Researcher: The binder covers a patch of loops, strands and helix on 8-oxo-dGTP diphosphatase from Alphaproteobacteria. It is a 78-residue minibinder.

Target: MKKKNIYVSIVALIDWQGKVLISLRPKNKKLSNFWEFPGGKVKNAETPDNAIIREVKEELLIDINQKSLKPLSFLTHEYDDTVVTLFFYICRSWKGTPKSNEKQKIMWVEIEKLKQYKFIPGSNNFVIELCNLKKS

Starting binder: NKVSLKEIKKEMKKYLKKLKKILKKSHETGKQDDAAEGKLIISAGQYLHDNGLSEEEIHEIMSVLLDEGYDWQASLPN

The two are predicted to dock like this:
Amino acid sequence: MKKKNIYVSIVALIDWQGKVLISLRPKNKKLSNFWEFPGGKVKNAETPDNAIIREVKEELLIDINQKSLKPLSFLTHEYDDTVVTLFFYICRSWKGTPKSNEKQKIMWVEIEKLKQYKFIPGSNNFVIELCNLKKS
Amino acid sequence: NKVSLKEIKKEMKKYLKKLKKILKKSHETGKQDDAAEGKLIISAGQYLHDNGLSEEEIHEIMSVLLDEGYDWQASLPN
Repeated sequence: MKKKNIYVSIVALIDWQGKVLISLRPKNKKLSNFWEFPGGKVKNAETPDNAIIREVKEELLIDINQKSLKPLSFLTHEYDDTVVTLFFYICRSWKGTPKSNEKQKIMWVEIEKLKQYKFIPGSNNFVIELCNLKKS
Repeated sequence: NKVSLKEIKKEMKKYLKKLKKILKKSHETGKQDDAAEGKLIISAGQYLHDNGLSEEEIHEIMSVLLDEGYDWQASLPN
């Protein structure tokens, strides 16, 4: 009948040096050698920015003020049974120091070097968007 | 040898004024200027680093600076 809609929110945490935090998927998950940005599925009656705040607290043990989340772009992909929309945010301010809380490997990477890493499908467009944040 | 906390706070107020100028323009145009914000953040962070602050201290101070700027921007009339 009609396809199921799934919404995902991800965030680029950008430190004062312009480095972005990325995570390596654990070995026991599909695509275990692929990098990704922090985030996850948006729940029913949850906004995309609140999903980031919840997921980042769970994954990295940090607190983000909602006003610090800036939308960057979104993408929609259509699959056989689902339509997936990804919301991309950036964030330059948070409380605490990011720490791996779900056994993922985390790393800070210069924006210019993100293209050297293999990302899960869909995230490559976000890498391109981040590289374009410099003045036109 | 080292710059006092009072001098650091004074310099960070100058960075806040610069941030407010960027954010006011964004409010007026409706367009976010992440490149200008990023350059300011690097400048302020470098100042703190050159004055011996740790990465955790720099991050904490930069987060306060940004939160103050964003809160101020949210208070601007439409």

Modeller: That target surface includes Trp16, Lys67, Lys70 and the loop from Arg92 to Trp94. All structures and outcomes here are computed predictions, untested by experiment.

Researcher: Binder Asp71 forms a salt bridge with target Lys67. Would you expect glutamate in its place to help engagement?

Modeller: No, predicted engagement is about the same. Glutamate keeps the bridge and hydrogen-bonds to target Asn65, but binder Asp34 leaves target Leu133, perhaps offsetting that. The starting design remains the parent, which only an improved variant replaces.

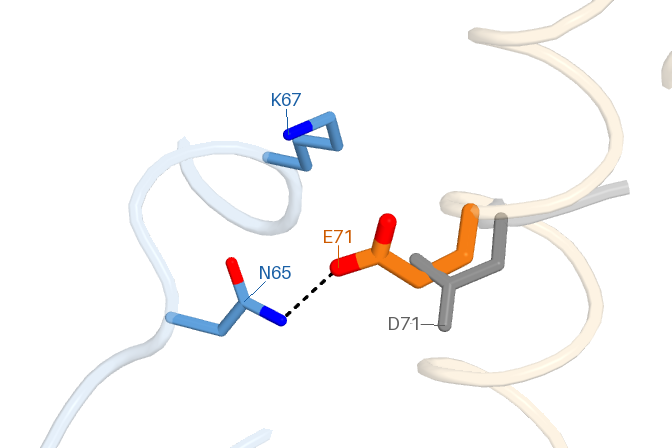
Glutamate in place of Asp71 near target Asn65 and Lys67, with the old side chain gray, the new orange and the target blue. The close-ups each come from a single predicted structure, whose polar contacts are dashed; the text goes by what most predictions agree on, which may be fewer bonds.

Researcher: Binder Glu55 hydrogen-bonds to target Trp16, His59 to target Trp94, and Ser63 to target Ser93 and Trp94. Do isoleucine, tyrosine and tyrosine in their respective places improve or worsen binding?

Modeller: They greatly worsen predicted binding. No reliable pose emerges; lost hydrogen bonds and added bulk are both plausible causes.

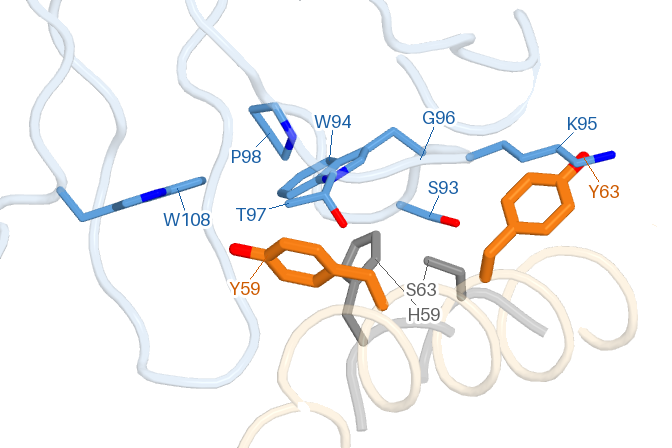
Tyrosines in place of His59 and Ser63, near target Ser93 and Trp94.

Researcher: Binder Ile42 grazes target Trp16. Does lysine in its place make a better binder?

Modeller: Yes, it is predicted to, and this becomes the parent. Lysine only brushes target Trp16 and Gln17, and binder Gln32 slips from target Lys70, so the contacts don't explain the gain.

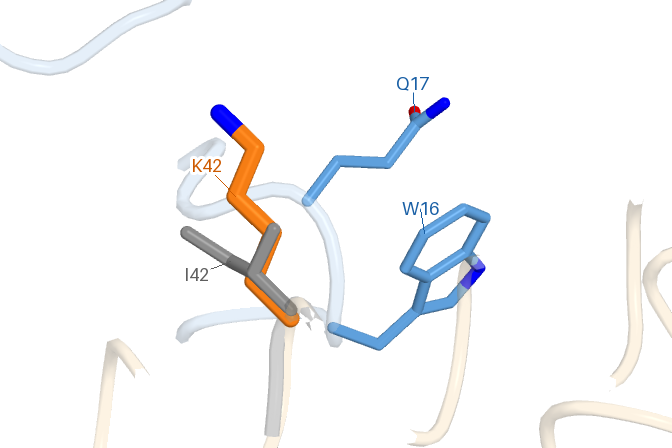
Lysine in place of Ile42, near target Trp16 and Gln17.

Researcher: Would tyrosine in place of Gly38, leucine in place of Gln46 and tryptophan in place of His59 help? The originals respectively skim target Arg92, skim Trp16 and hydrogen-bond to Trp94.

Modeller: No, they should hinder engagement severely. All three pack against the target, but the bonds to its Trp94 vanish, as does binder Glu55's bond to target Trp16. Those losses may outweigh the packing.

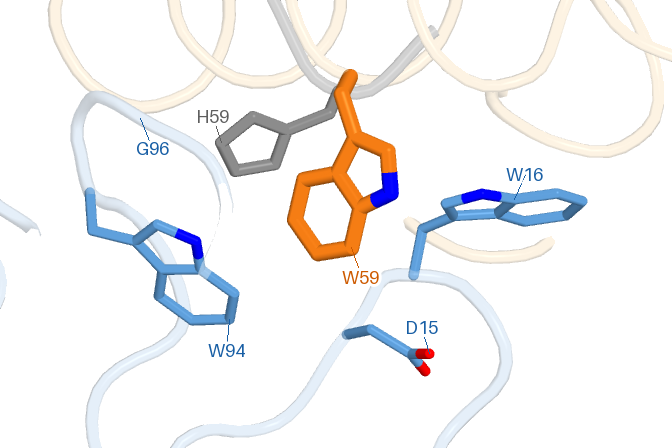
Tryptophan in place of His59, near target Asp15 and Trp94.

Researcher: Binder Gln32 grazes target Lys70, Ile41 rests on target Trp16 and Arg92, and Glu55 bonds to that tryptophan. How do methionine, valine and glutamine in their respective places affect binding?

Modeller: They improve predicted binding, and all carry forward. Met32 packs against target Lys70 and Ile90, Val41 and Gln55 retain target Trp16, and binder Glu56 gains a hydrogen bond to target Thr97. Methionine's nonpolar reach may help, but no mutation is isolated.

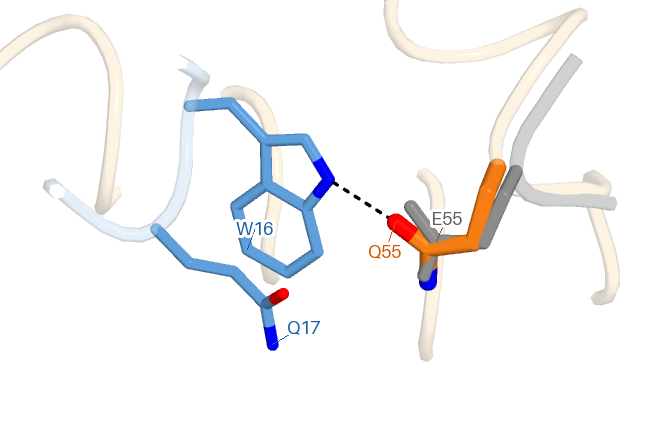
Glutamine in place of Glu55, near target Trp16 and Gln17.

Researcher: Binder Leu66 lies against target Arg92 and Ser93. Does phenylalanine in its place make a better binder?

Modeller: No, a far worse one in the predictions. The ring keeps only Ser93, and despite new salt bridges elsewhere, binder Ser63 and Glu56 each lose a hydrogen bond. Its bulk probably shifts the third helix.

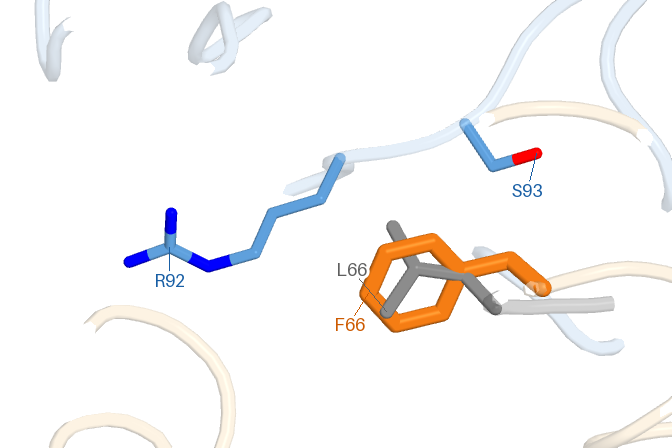
Phenylalanine in place of Leu66, near target Arg92 and Ser93.

Researcher: Would methionine in place of Gln46, which hardly reaches target Trp16, help engagement?

Modeller: No, modelled engagement seems unaffected. Methionine packs against the tryptophan, but extra contact there apparently adds little.

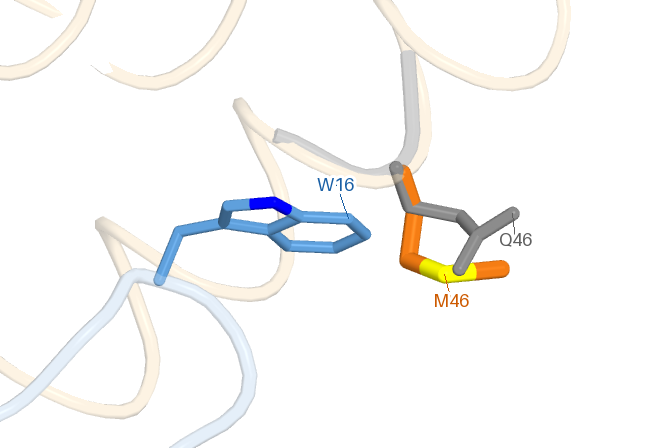
Methionine in place of Gln46, near target Trp16.

Researcher: Binder Asp67 hydrogen-bonds to target Ser68 and Ser93. Does glutamate in its place improve or worsen binding?

Modeller: Neither; the prediction looks neutral. The longer acid keeps only the Ser93 bond, suggesting the other is dispensable.

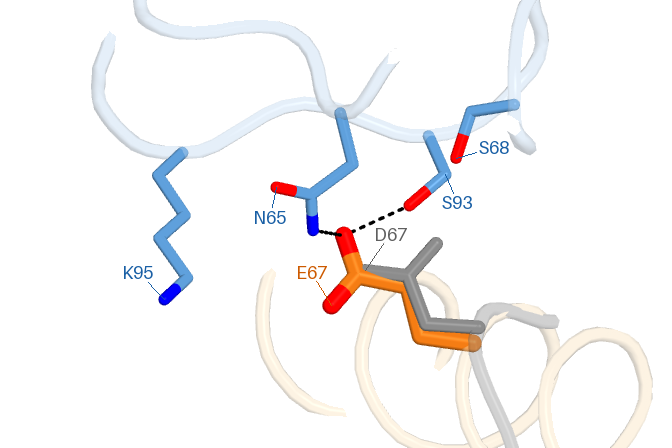
Glutamate in place of Asp67, near target Ser68 and Ser93.

Researcher: Binder Ile58 contacts target Trp16, Tyr70 covers target Ser68 and Lys70, and Asp71 pairs with target Lys67. Do leucine, arginine and serine in their respective places make a better binder?

Modeller: No, a much worse one is predicted, with no dependable pose. Adding positive charge and removing an acid beside two target lysines may be responsible, though leucine could contribute.

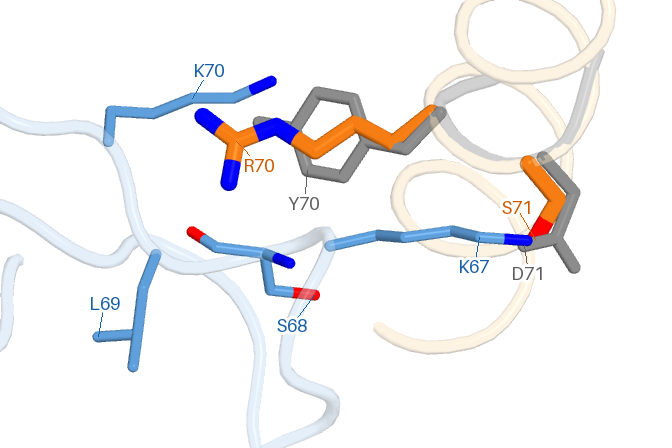
Arginine and serine in place of Tyr70 and Asp71, overlaid on the parent's pose near target Lys67 and Lys70.

Researcher: Would glycine in place of Ala35, aspartate in place of Glu56 and leucine in place of Ile58 help? The originals respectively brush target Leu133 and Ser136, bond to Thr97 and lean on Trp16.

Modeller: No, they should greatly hinder engagement. The binder adopts another pose, with Asp56 on target Asn44, Leu58 on target Tyr7, Pro48 and Phe87, and Gly35 without a steady partner. Glycine may loosen the second helix, or leucine may fit the original site poorly.

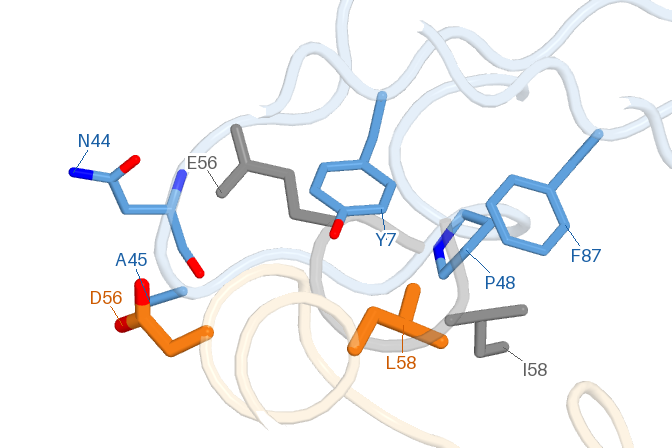
Aspartate and leucine in place of Glu56 and Ile58 near target Asn44, Tyr7 and Phe87, with the parent overlaid on the variant's pose.

Researcher: Binder Met32 meets target Lys70 and Ile90, while Gly45 skims and Ile58 presses on target Trp16. Do valine, isoleucine and lysine in their respective places improve or worsen binding?

Modeller: They sharply worsen predicted binding, leaving the pose uncertain. Crowding the tryptophan and replacing its nonpolar partner with a charge are possible reasons.

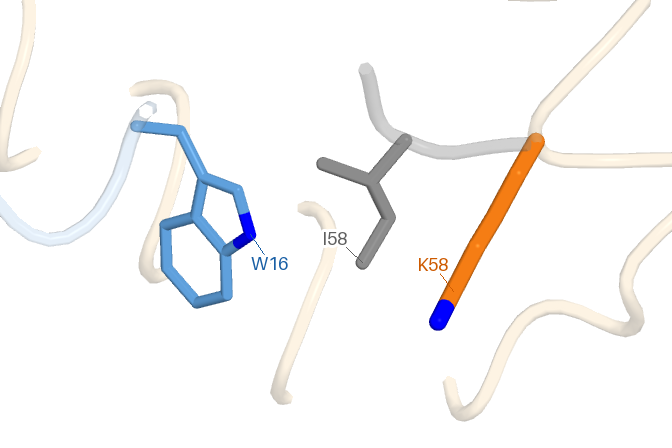
Lysine in place of Ile58, overlaid on the parent's pose near target Trp16.

Researcher: Does histidine in place of Ala35, which lightly touches target Leu133 and Ser136, make a better binder?

Modeller: No, it is predicted to be much the same. Histidine packs against Ser136, the target's last residue, which may offer little grip.

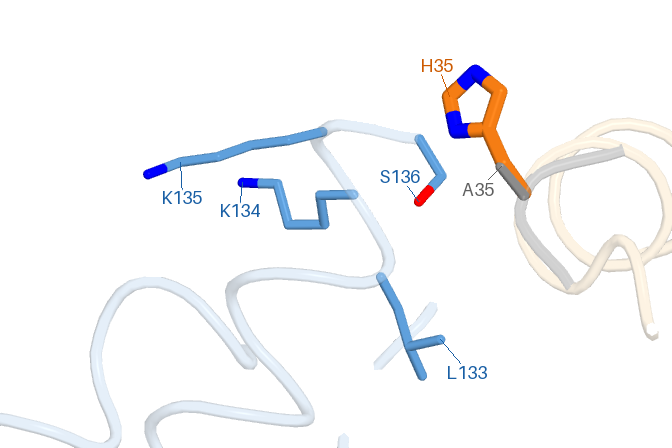
Histidine in place of Ala35, near target Leu133 and Ser136.

Researcher: Would you expect alanine in place of Gly45, just touching target Trp16, to help?

Modeller: No, it should hinder engagement badly. The methyl group meets Trp16, and binder Glu56 loses its bond to target Thr97. Glycine probably leaves room that the tryptophan ring needs.

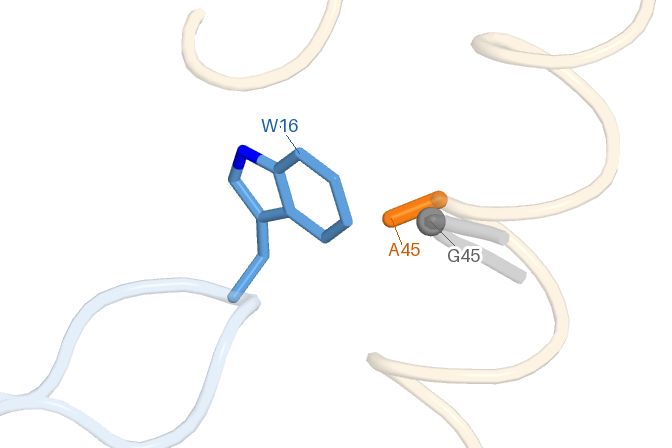
Alanine in place of Gly45, near target Trp16.

Researcher: What about threonine in place of Val64, valine in place of Leu65 and glutamate in place of Asp71? Only the aspartate has a steady target partner, Lys67.

Modeller: They improve predicted binding, giving a new parent. Glu71 keeps the salt bridge and adds packing, while the other two still lack steady target contact. Glutamate alone is neutral in the starting design, so the contacts don't settle the cause.

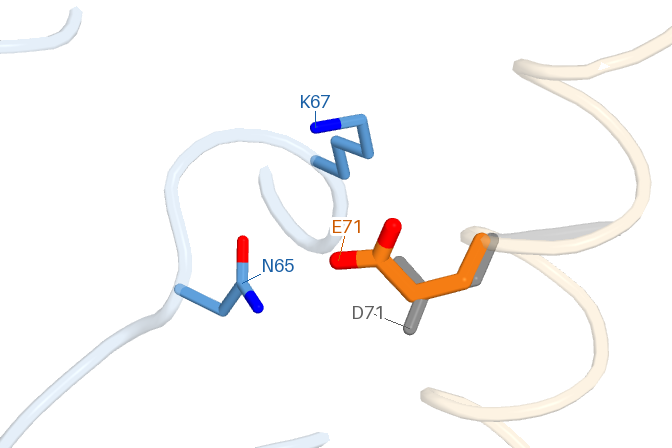
Glutamate in place of Asp71, near target Asn65 and Lys67.

Researcher: Binder Met32 rests on target Lys70 and Ile90, His59 bonds to target Trp94, and Glu71 pairs with target Lys67. Do tryptophan, valine and threonine in their respective places make a better binder?

Modeller: No, a far worse one is expected. Trp32 keeps both partners, but Val59 loses the hydrogen bonds and Thr71 the salt bridge. Packing seems unable to replace those polar links.

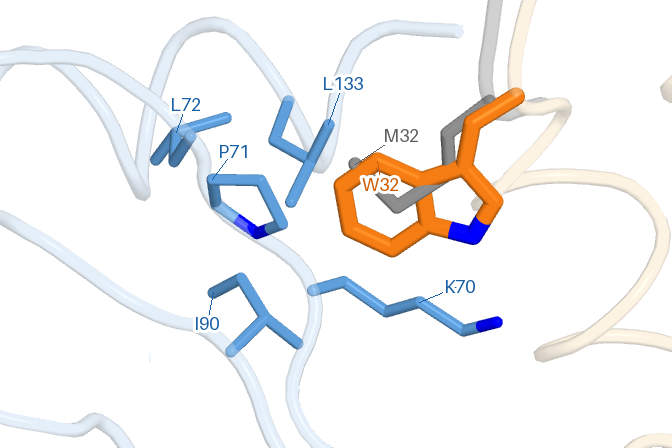
Tryptophan in place of Met32, near target Lys70 and Ile90.

Researcher: Binder Lys42 grazes target Trp16 and Gln17, Ile58 contacts that tryptophan, and Ser63 bonds to target Ser93 and Trp94. Would tyrosine, valine and leucine in their respective places help?

Modeller: No, engagement should suffer greatly. Tyr42 meets target Gln17 and Val58 retains target Trp16, but Leu63 loses both bonds, and binder Met32 loses its packing. Leucine may be too large for this close approach.

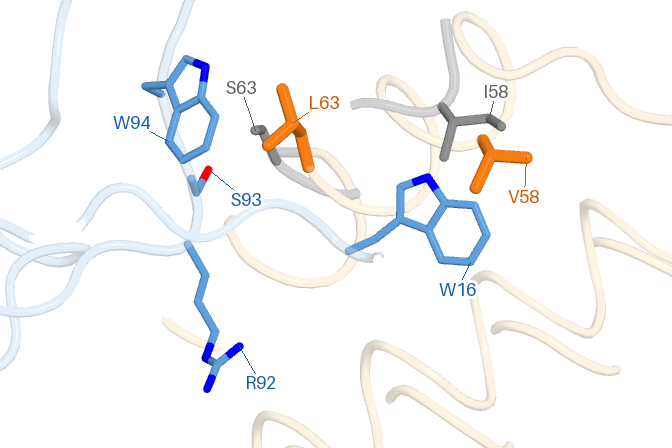
Leucine and valine in place of Ser63 and Ile58, near target Trp16, Ser93 and Trp94.

Researcher: Binder Gln46 skims target Trp16, while His59 and Ser63 bond to the backbone of target Trp94. Do isoleucine, valine and valine in their respective places improve or worsen binding?

Modeller: They worsen predicted binding greatly, and no convincing pose remains. Valine side chains cannot hydrogen-bond, which may release the target loop.

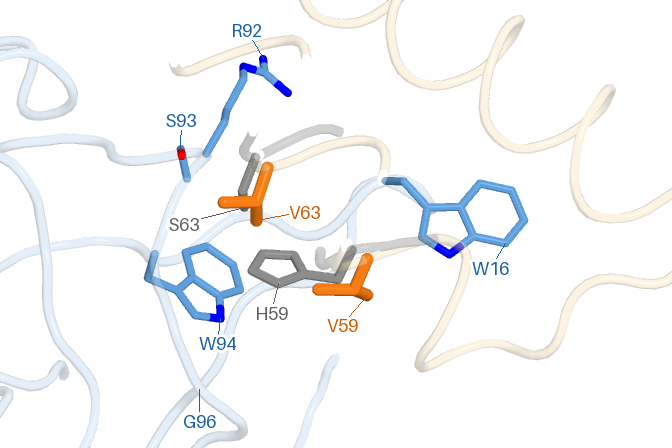
Valines in place of His59 and Ser63, near target Ser93 and Trp94.

Researcher: Binder Gln55 and Ile58 contact target Trp16, and Asp67 bonds to target Ser68 and Ser93. Do asparagine, valine and phenylalanine in their respective places make a better binder?

Modeller: No, the prediction is about the same. Asn55 still hydrogen-bonds to the tryptophan and Val58 still packs against it. Phe67 trades the serine bonds for contact with target Asn65, which may compensate.

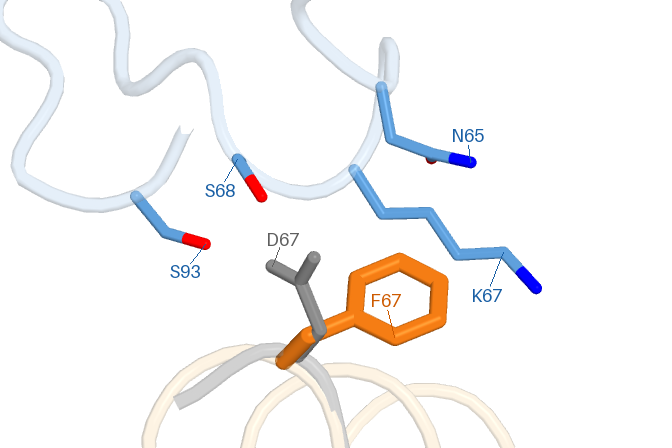
Phenylalanine in place of Asp67, near target Asn65, Ser68 and Ser93.

Researcher: Which design is best overall?

Modeller: The one carrying Met32, Val41, Lys42, Gln55, Thr64, Val65 and Glu71, which is predicted to bind far better than the start.

Final binder: NKVSLKEIKKEMKKYLKKLKKILKKSHETGKMDDAAEGKLVKSAGQYLHDNGLSQEEIHEIMSTVLDEGYEWQASLPN

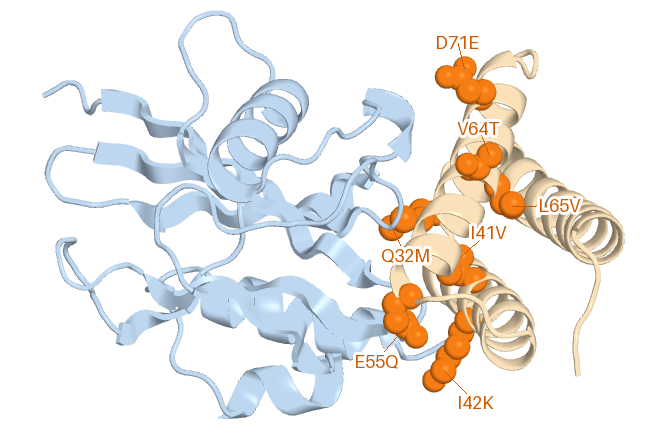
The final complex, with the target pale blue, the binder pale orange and side chains that differ from the start as orange spheres.

Researcher: What does this target want from a binder?

Modeller: The predictions favor a close fit to the target's Arg92 to Trp94 loop, with hydrogen bonds from binder His59 and a small Ser63, and packing from Leu66. Around target Trp16, they favor the binder's branched, nonpolar Val41 and Ile58, the ring of His49, a hydrogen-bonding side chain at 55 and glycine at 45. An acid at binder position 71 suits target Lys67, while binder Met32 and Tyr70 cover target Lys70. Binder position 67 looks tolerant.

The clearest things to avoid are alanine at 45 and phenylalanine at 66, each very costly alone. The predictions also disfavor bulky or nonpolar replacements for binder His59 and Ser63, though that evidence comes only from combined mutations.